Minibinder variants against an Erysipelothrix GNAT family acetyltransferase

The starting design is a 68-residue minibinder that rests its helix, a neighbouring strand and its C-terminal loop against the target, a GNAT family acetyltransferase from Erysipelothrix. All structures and effects on binding described here are computed, and none is measured.

Target sequence: MKKVNIDDLRNHQFQDAFIEYFQEFGYQIPENDVFFETMNNEQDNKVLAYEADGKLIAFIMFRLERFTNWFFSEEVVFVRELWVKKSYRNTGMASKLLIEVEAFAQRNQRFKLILTTDSADDLYLKNGYILDQSYTAKNNYSVYIKYLPFR

Starting binder: MKRREVEVNGVRYVVEFYPDGTVNVRRASDPEPFTFRVSDTADDSEERAKRLAAFYRYFVERGGSPFS

A model of the two together, with the target as the first chain:
Amino acid sequence: MKKVNIDDLRNHQFQDAFIEYFQEFGYQIPENDVFFETMNNEQDNKVLAYEADGKLIAFIMFRLERFTNWFFSEEVVFVRELWVKKSYRNTGMASKLLIEVEAFAQRNQRFKLILTTDSADDLYLKNGYILDQSYTAKNNYSVYIKYLPFR
Amino acid sequence: MKRREVEVNGVRYVVEFYPDGTVNVRRASDPEPFTFRVSDTADDSEERAKRLAAFYRYFVERGGSPFS
């Protein structure tokens, strides 16, 4: 398996993988160019993926994010998407991707990661994420956070 | 500018197509639009408005599966 960084989300391998991800949940993307162009322009999203046989079989999408109001700001890493192809699940691949994003966070002087999930609570708990009820996600999913050592 | 009011999954949206390829989408109840850029400026149909309104949930609601 080969690790791949994707900074341009119009990449065809990524589009194919993302479409497969959405299809797993019964969703189709009818205007692919509009969708992936919009995603590519959405606050500098980054993708780290694993490739096997010329196809992406797992990916994590994340970005640097700033939560701010008129008085406070907080800089975090937002984990936007995490997917592992069904045939590669339960091999520790999702946890490996999370570890890589946490290393990215520290390299970029971010010591908090935040995400939402409706189904993967155990994965995040095993990786040291904590349910945080002080946030209200717009999608009403559970909010998980992880604090990294300040270094 | 062409304005469409459409309903997707029981939610009403306002979609505005501009000649320069800008498309603004908002819920009828929400004054703040989300903006798409399209290259095909000839299609300002109700069907397209429904497709772009469906994307609004993904980009505004930020993540997870857009469906049950």

On the binder's helix, Phe55, Tyr58 and Phe59 cover a largely hydrophobic patch around target Phe35, while Arg48 and Arg51 form salt bridges with target Glu31. From the binder's fourth strand, Phe34 and Phe36 lie against target Thr38, and Val38 meets target Val34. In the binder's loop, Gly63 makes a backbone hydrogen bond to target Asn139, and Pro66 rests on target Phe22.

The first design, F59E, replaces a helix ring that sits against target Phe35, Thr38 and Met39. It ranks far lower than the start, and the binder can no longer be placed reliably. The likely reason is that glutamate gives up hydrophobic contact and brings a charge to a place where shedding water is costly.

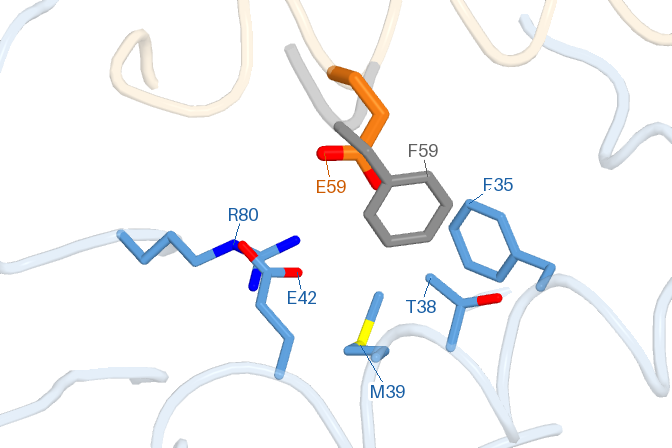
Binder substitution F59E beside target Phe35, Thr38 and Met39, with the old side chain in gray, the new one in orange and target residues in blue. These views use one predicted model apiece and draw its polar contacts as dashes; the description keeps to bonds found in a majority of the models.

R62E reverses the charge of a loop arginine that only grazes target Arg80 and Asn139. The substitution is predicted to diminish binding greatly, and no dependable pose emerges. Such light contacts do not explain so large a loss, although an acid here might be repelled by nearby target carboxylates.

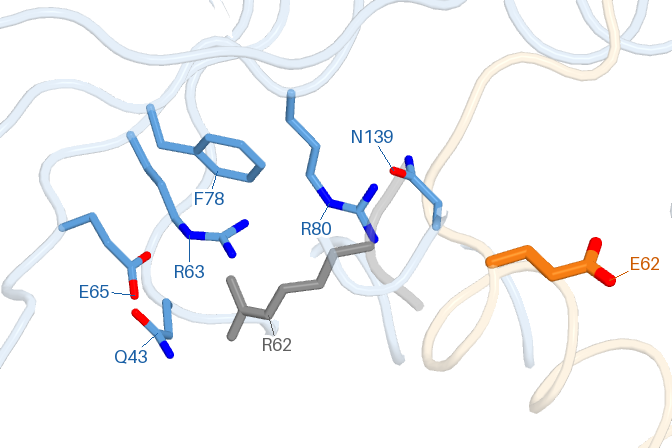
R62E overlaid on the starting pose, near target Glu65, Arg80 and Asn139.

R48L+Y58R changes two helix positions. Binder Arg48 pairs with target Glu31, and binder Tyr58 nestles among target Phe18, Phe22, Phe35, Met39 and Arg80 while hydrogen bonding to Glu81. This design underperforms the start in silico, and its placement is uncertain. Leucine cannot form the salt bridge, and arginine is probably a poor match for an aromatic pocket, so either change could be responsible.

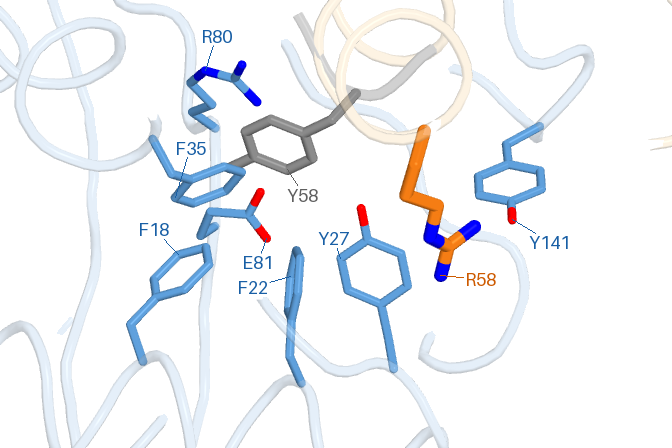
Y58R superimposed on the starting pose, among target Phe18, Phe22, Phe35 and Glu81.

Y58R+F59Y combines the same replacement of the pocket tyrosine with a hydroxyl on the ring that meets target Phe35, Thr38 and Met39. The result is a much poorer predicted binder than the start, with no trustworthy pose. Making both neighbours more polar plausibly spoils their shared cover of target Phe35 and Met39.

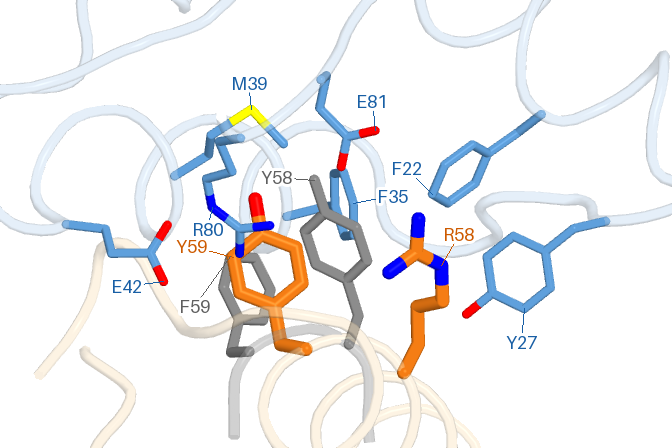
Y58R+F59Y laid over the starting pose, with target Phe22, Phe35, Met39 and Arg80.

F55W enlarges a helix residue that contacts target Ile29, Pro30, Glu31 and Phe35. By the score it is far inferior to the start. The model finds no convincing placement, which suggests that the indole is too bulky to let the helix settle against this stretch of the target.

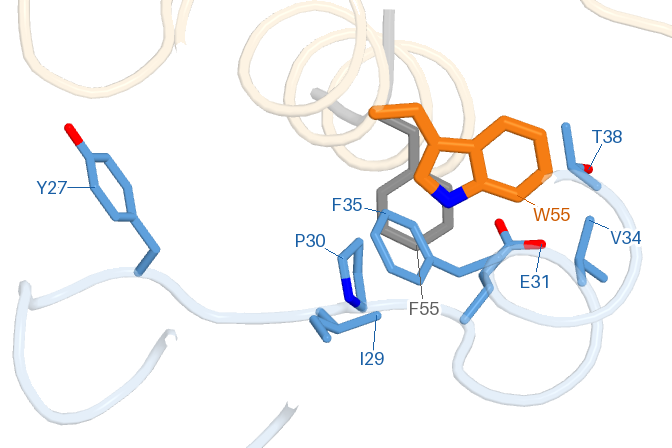
F55W next to target Ile29, Pro30, Glu31 and Phe35.

In R51Y+R62D, the helix arginine being replaced lies along target Pro30 and forms a salt bridge with Glu31, and the loop arginine brushes target Arg80 and Asn139. The design ranks far below the start and lacks a well-defined pose. It removes two positive charges and adds a negative one, which probably suits this glutamate-bearing surface badly, though the two effects cannot be separated.

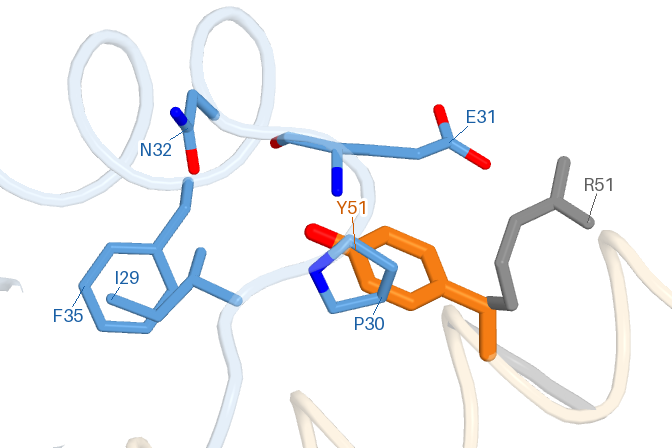
R51Y mapped onto the starting pose, beside target Pro30 and Glu31.

Y58K+F59V exchanges the tyrosine that hydrogen bonds to target Glu81 and the adjacent phenylalanine, both of which touch target Phe35 and Met39. Predicted binding falls sharply relative to the start, and the new contacts cannot be read with confidence. Lysine could in principle pair with target Glu81, but neither it nor the short valine offers the broad face of a ring.

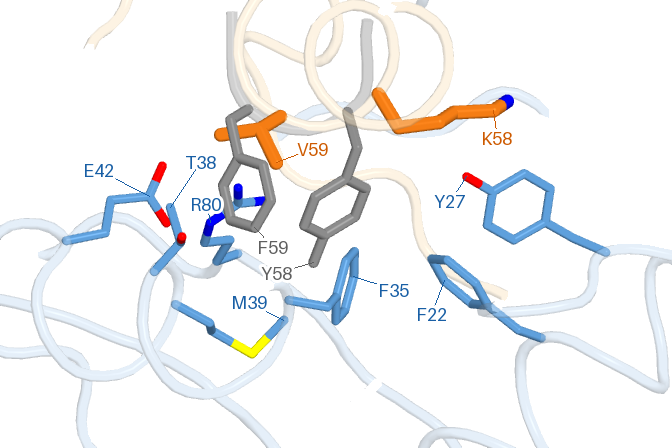
Y58K+F59V overlaid on the starting pose, with target Phe22, Phe35, Thr38 and Met39.

F59Y+G63Q alters the ring facing target Phe35, Thr38 and Met39, along with the loop glycine whose backbone bonds to target Asn139. This design is inferior to the start by the score, and its position on the target is unresolved. A hydroxyl may be hard to bury at position 59, or the loop may miss the flexibility of glycine.

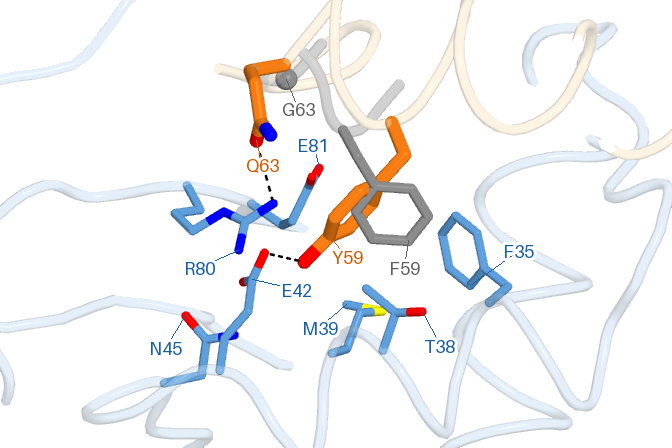
F59Y+G63Q with target Phe35, Thr38, Met39 and Glu42.

R51M+F59M puts methionine in place of both the arginine paired with target Glu31 and the ring over target Phe35, Thr38 and Met39. It ranks lower than the start, again without a reliable pose. Methionine is hydrophobic, but it supplies neither a charge nor a rigid flat surface, and either omission could matter.

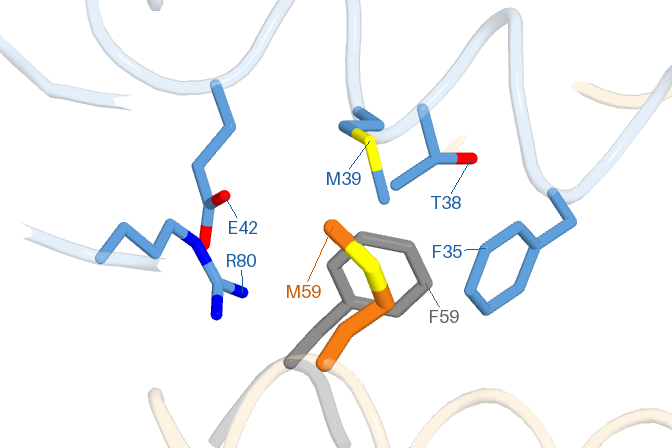
F59M superimposed on the starting pose, near target Phe35, Thr38 and Met39.

F55L puts a smaller, branched side chain where phenylalanine meets target Ile29, Pro30, Glu31 and Phe35. It outperforms the start by a wide margin in silico and becomes the best design so far, so Leu55 is carried forward. The leucine contacts target Pro30, Val34 and Phe35. Binder Arg48 now also lies against target Glu31, binder Ser65 gains a backbone hydrogen bond to target Glu81, and binder Val38 leaves target Val34. Taken with F55W, this suggests that space is tight here and that a smaller hydrophobic residue lets the helix seat better.

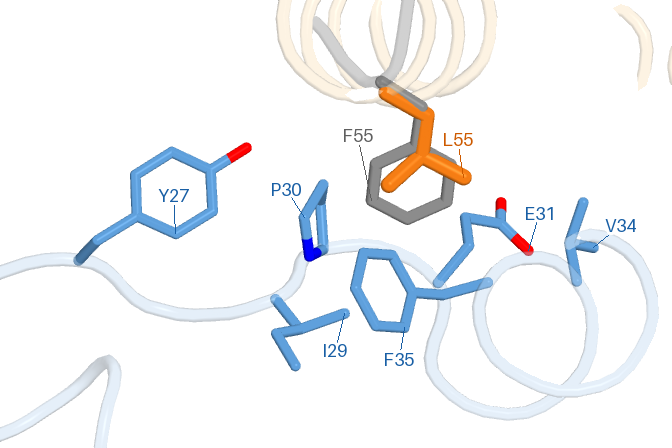
F55L beside target Pro30, Glu31, Val34 and Phe35.

On this background, R48H+A54Y changes the arginine paired with target Glu31 and a helix alanine that just reaches target Pro30. The design is a far poorer predicted binder than F55L alone. His48 makes a hydrogen bond to target Glu31 and Tyr54 leans on target Pro30, while binder Phe67 loses its contact with target Phe25. Trading a salt bridge for a hydrogen bond may be costly, or the added ring may nudge the binder out of position.

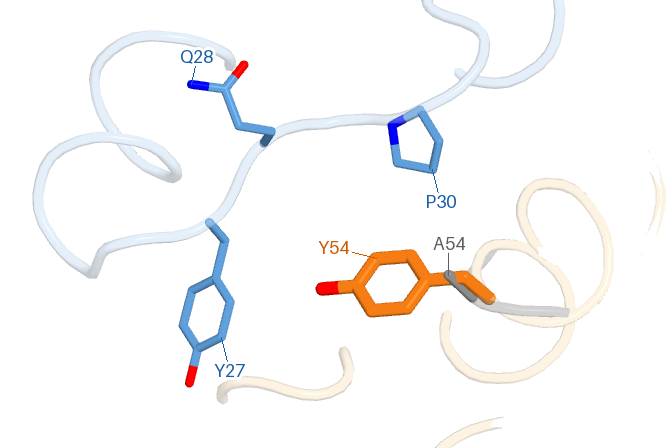
A54Y near target Tyr27, Gln28 and Pro30.

R48L+P66S replaces the same partner of target Glu31, together with a loop proline that now lightly touches target Asp118. It heavily underperforms the best design so far in silico and has no clear docking position. Loss of the salt bridge is a plausible cause, as in the other designs that alter Arg48, but serine may also loosen a loop that proline keeps stiff.

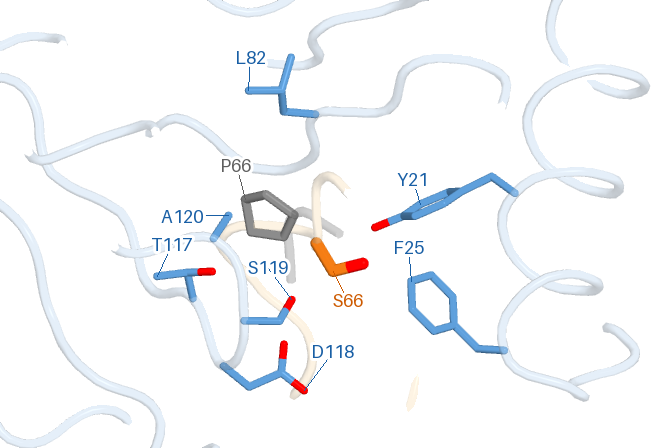
P66S with target Tyr21, Phe25 and Asp118.

R4Y+S68L alters a residue in the binder's first strand and the one at its C-terminus, neither in lasting contact with the target. It ranks about level with the best design so far and is not kept. Tyr4 still makes no steady contact, Leu68 skims target Tyr27, and the backbone bond from binder Ser65 to target Glu81 disappears. Both positions seem peripheral, and that bond appears dispensable.

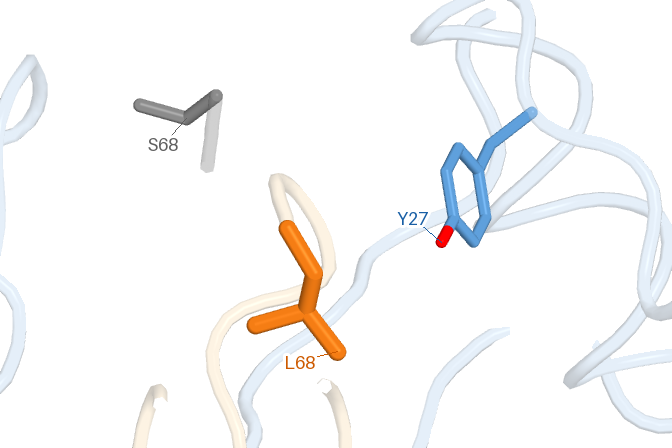
S68L beside target Tyr27, with the earlier binder overlaid on the new pose.

F34N+R62K changes a strand phenylalanine resting on target Thr38 and the loop arginine, whose backbone at this stage bonds to target Asn139. The pair is predicted to diminish binding relative to F55L alone. Lys62 retains the backbone bond and the positive charge, whereas Asn34 makes no persistent contact. The lost cover over target Thr38 is the more visible explanation, although a cost from lysine cannot be excluded.

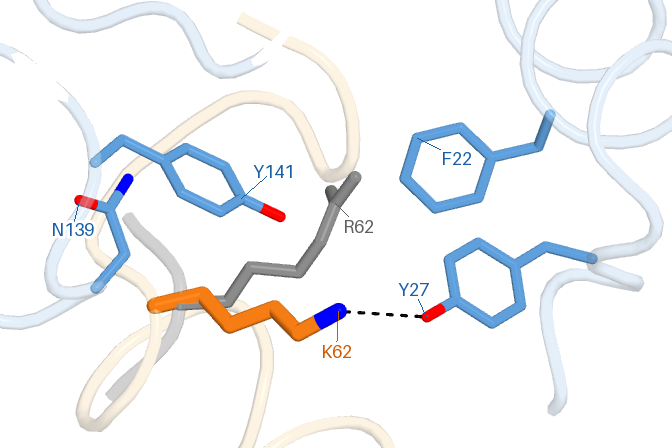
R62K with target Tyr27, Asn139 and Tyr141.

L52F+G63Q enlarges a helix leucine at the fringe of target Glu31 and Val34 and a loop glycine that now grazes target Phe78 and Arg80. It is superior by the score to F55L alone, and both substitutions join the best design so far. Phe52 lies against target Glu31 and Val34, while Gln63 only brushes target Lys138 and Asn139. Binder Leu55 adds contact with target Glu31, and binder Arg62 gains a salt bridge to target Glu42, though it also comes close to the like-charged target Arg80. Binder Ser65 loses its bond to target Glu81. Fuller packing along the helix and the new ion pair probably outweigh these costs.

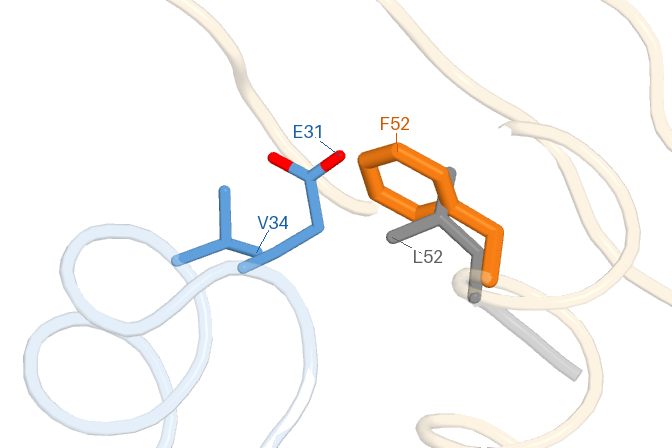
L52F beside target Glu31 and Val34.

Q63G+S65A restores glycine where glutamine brushes target Lys138 and Asn139, and trims a loop serine in slight contact with target Tyr27 and Tyr141. Predicted binding is essentially unchanged, and the best design so far stays as it is. Gly63 lightly touches target Asn139, Ala65 has no stable partner, and binder Arg62 loses its contacts with target Glu42 and Lys138 as well as its closeness to Arg80. Lost attraction and relieved repulsion may roughly cancel. The result hints that Phe52 matters more than Gln63, though neither is tested alone.

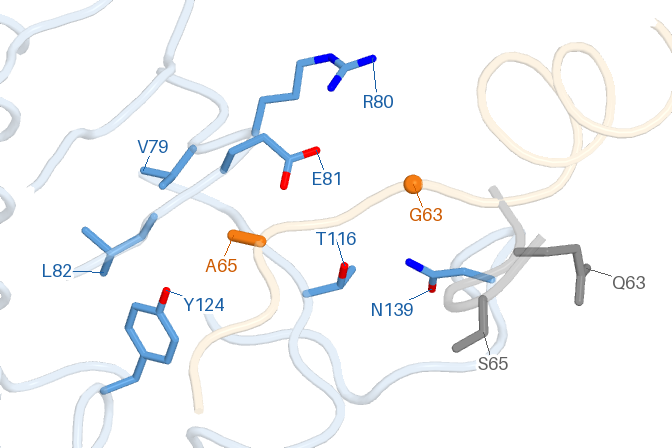
Q63G+S65A near target Arg80, Glu81 and Asn139, with the earlier binder superimposed on the new pose.

The best design overall is L52F+F55L+G63Q, which ranks far higher than the start and has a confidently predicted interface.

Final binder: MKRREVEVNGVRYVVEFYPDGTVNVRRASDPEPFTFRVSDTADDSEERAKRFAALYRYFVERQGSPFS

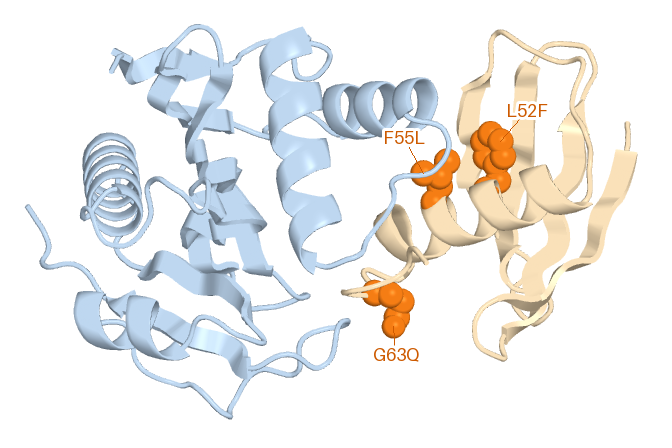
The whole final complex, with the target in pale blue, the binder in pale orange and the side chains that differ from the start as orange spheres.

The predictions favor a binder whose helix lays a closely fitted hydrophobic face across target Phe22, Val34, Phe35, Thr38 and Met39. That means a compact aliphatic residue such as leucine at binder position 55, a tyrosine at 58 that can also hydrogen bond to target Glu81, and phenylalanine at 59. Rings at binder positions 34, 36 and 52 appear to extend the cover over target Val34 and Thr38. Around this core the predictions favor positive charge, with arginines at 48 and 51 for target Glu31 and at 62 near target Glu42. The clearest things to avoid are a bulky ring at 55 and an acid at 59 or 62. Designs that replace binder Phe34, Arg48, Arg51 or Tyr58 also rank lower, although that evidence comes only from paired substitutions.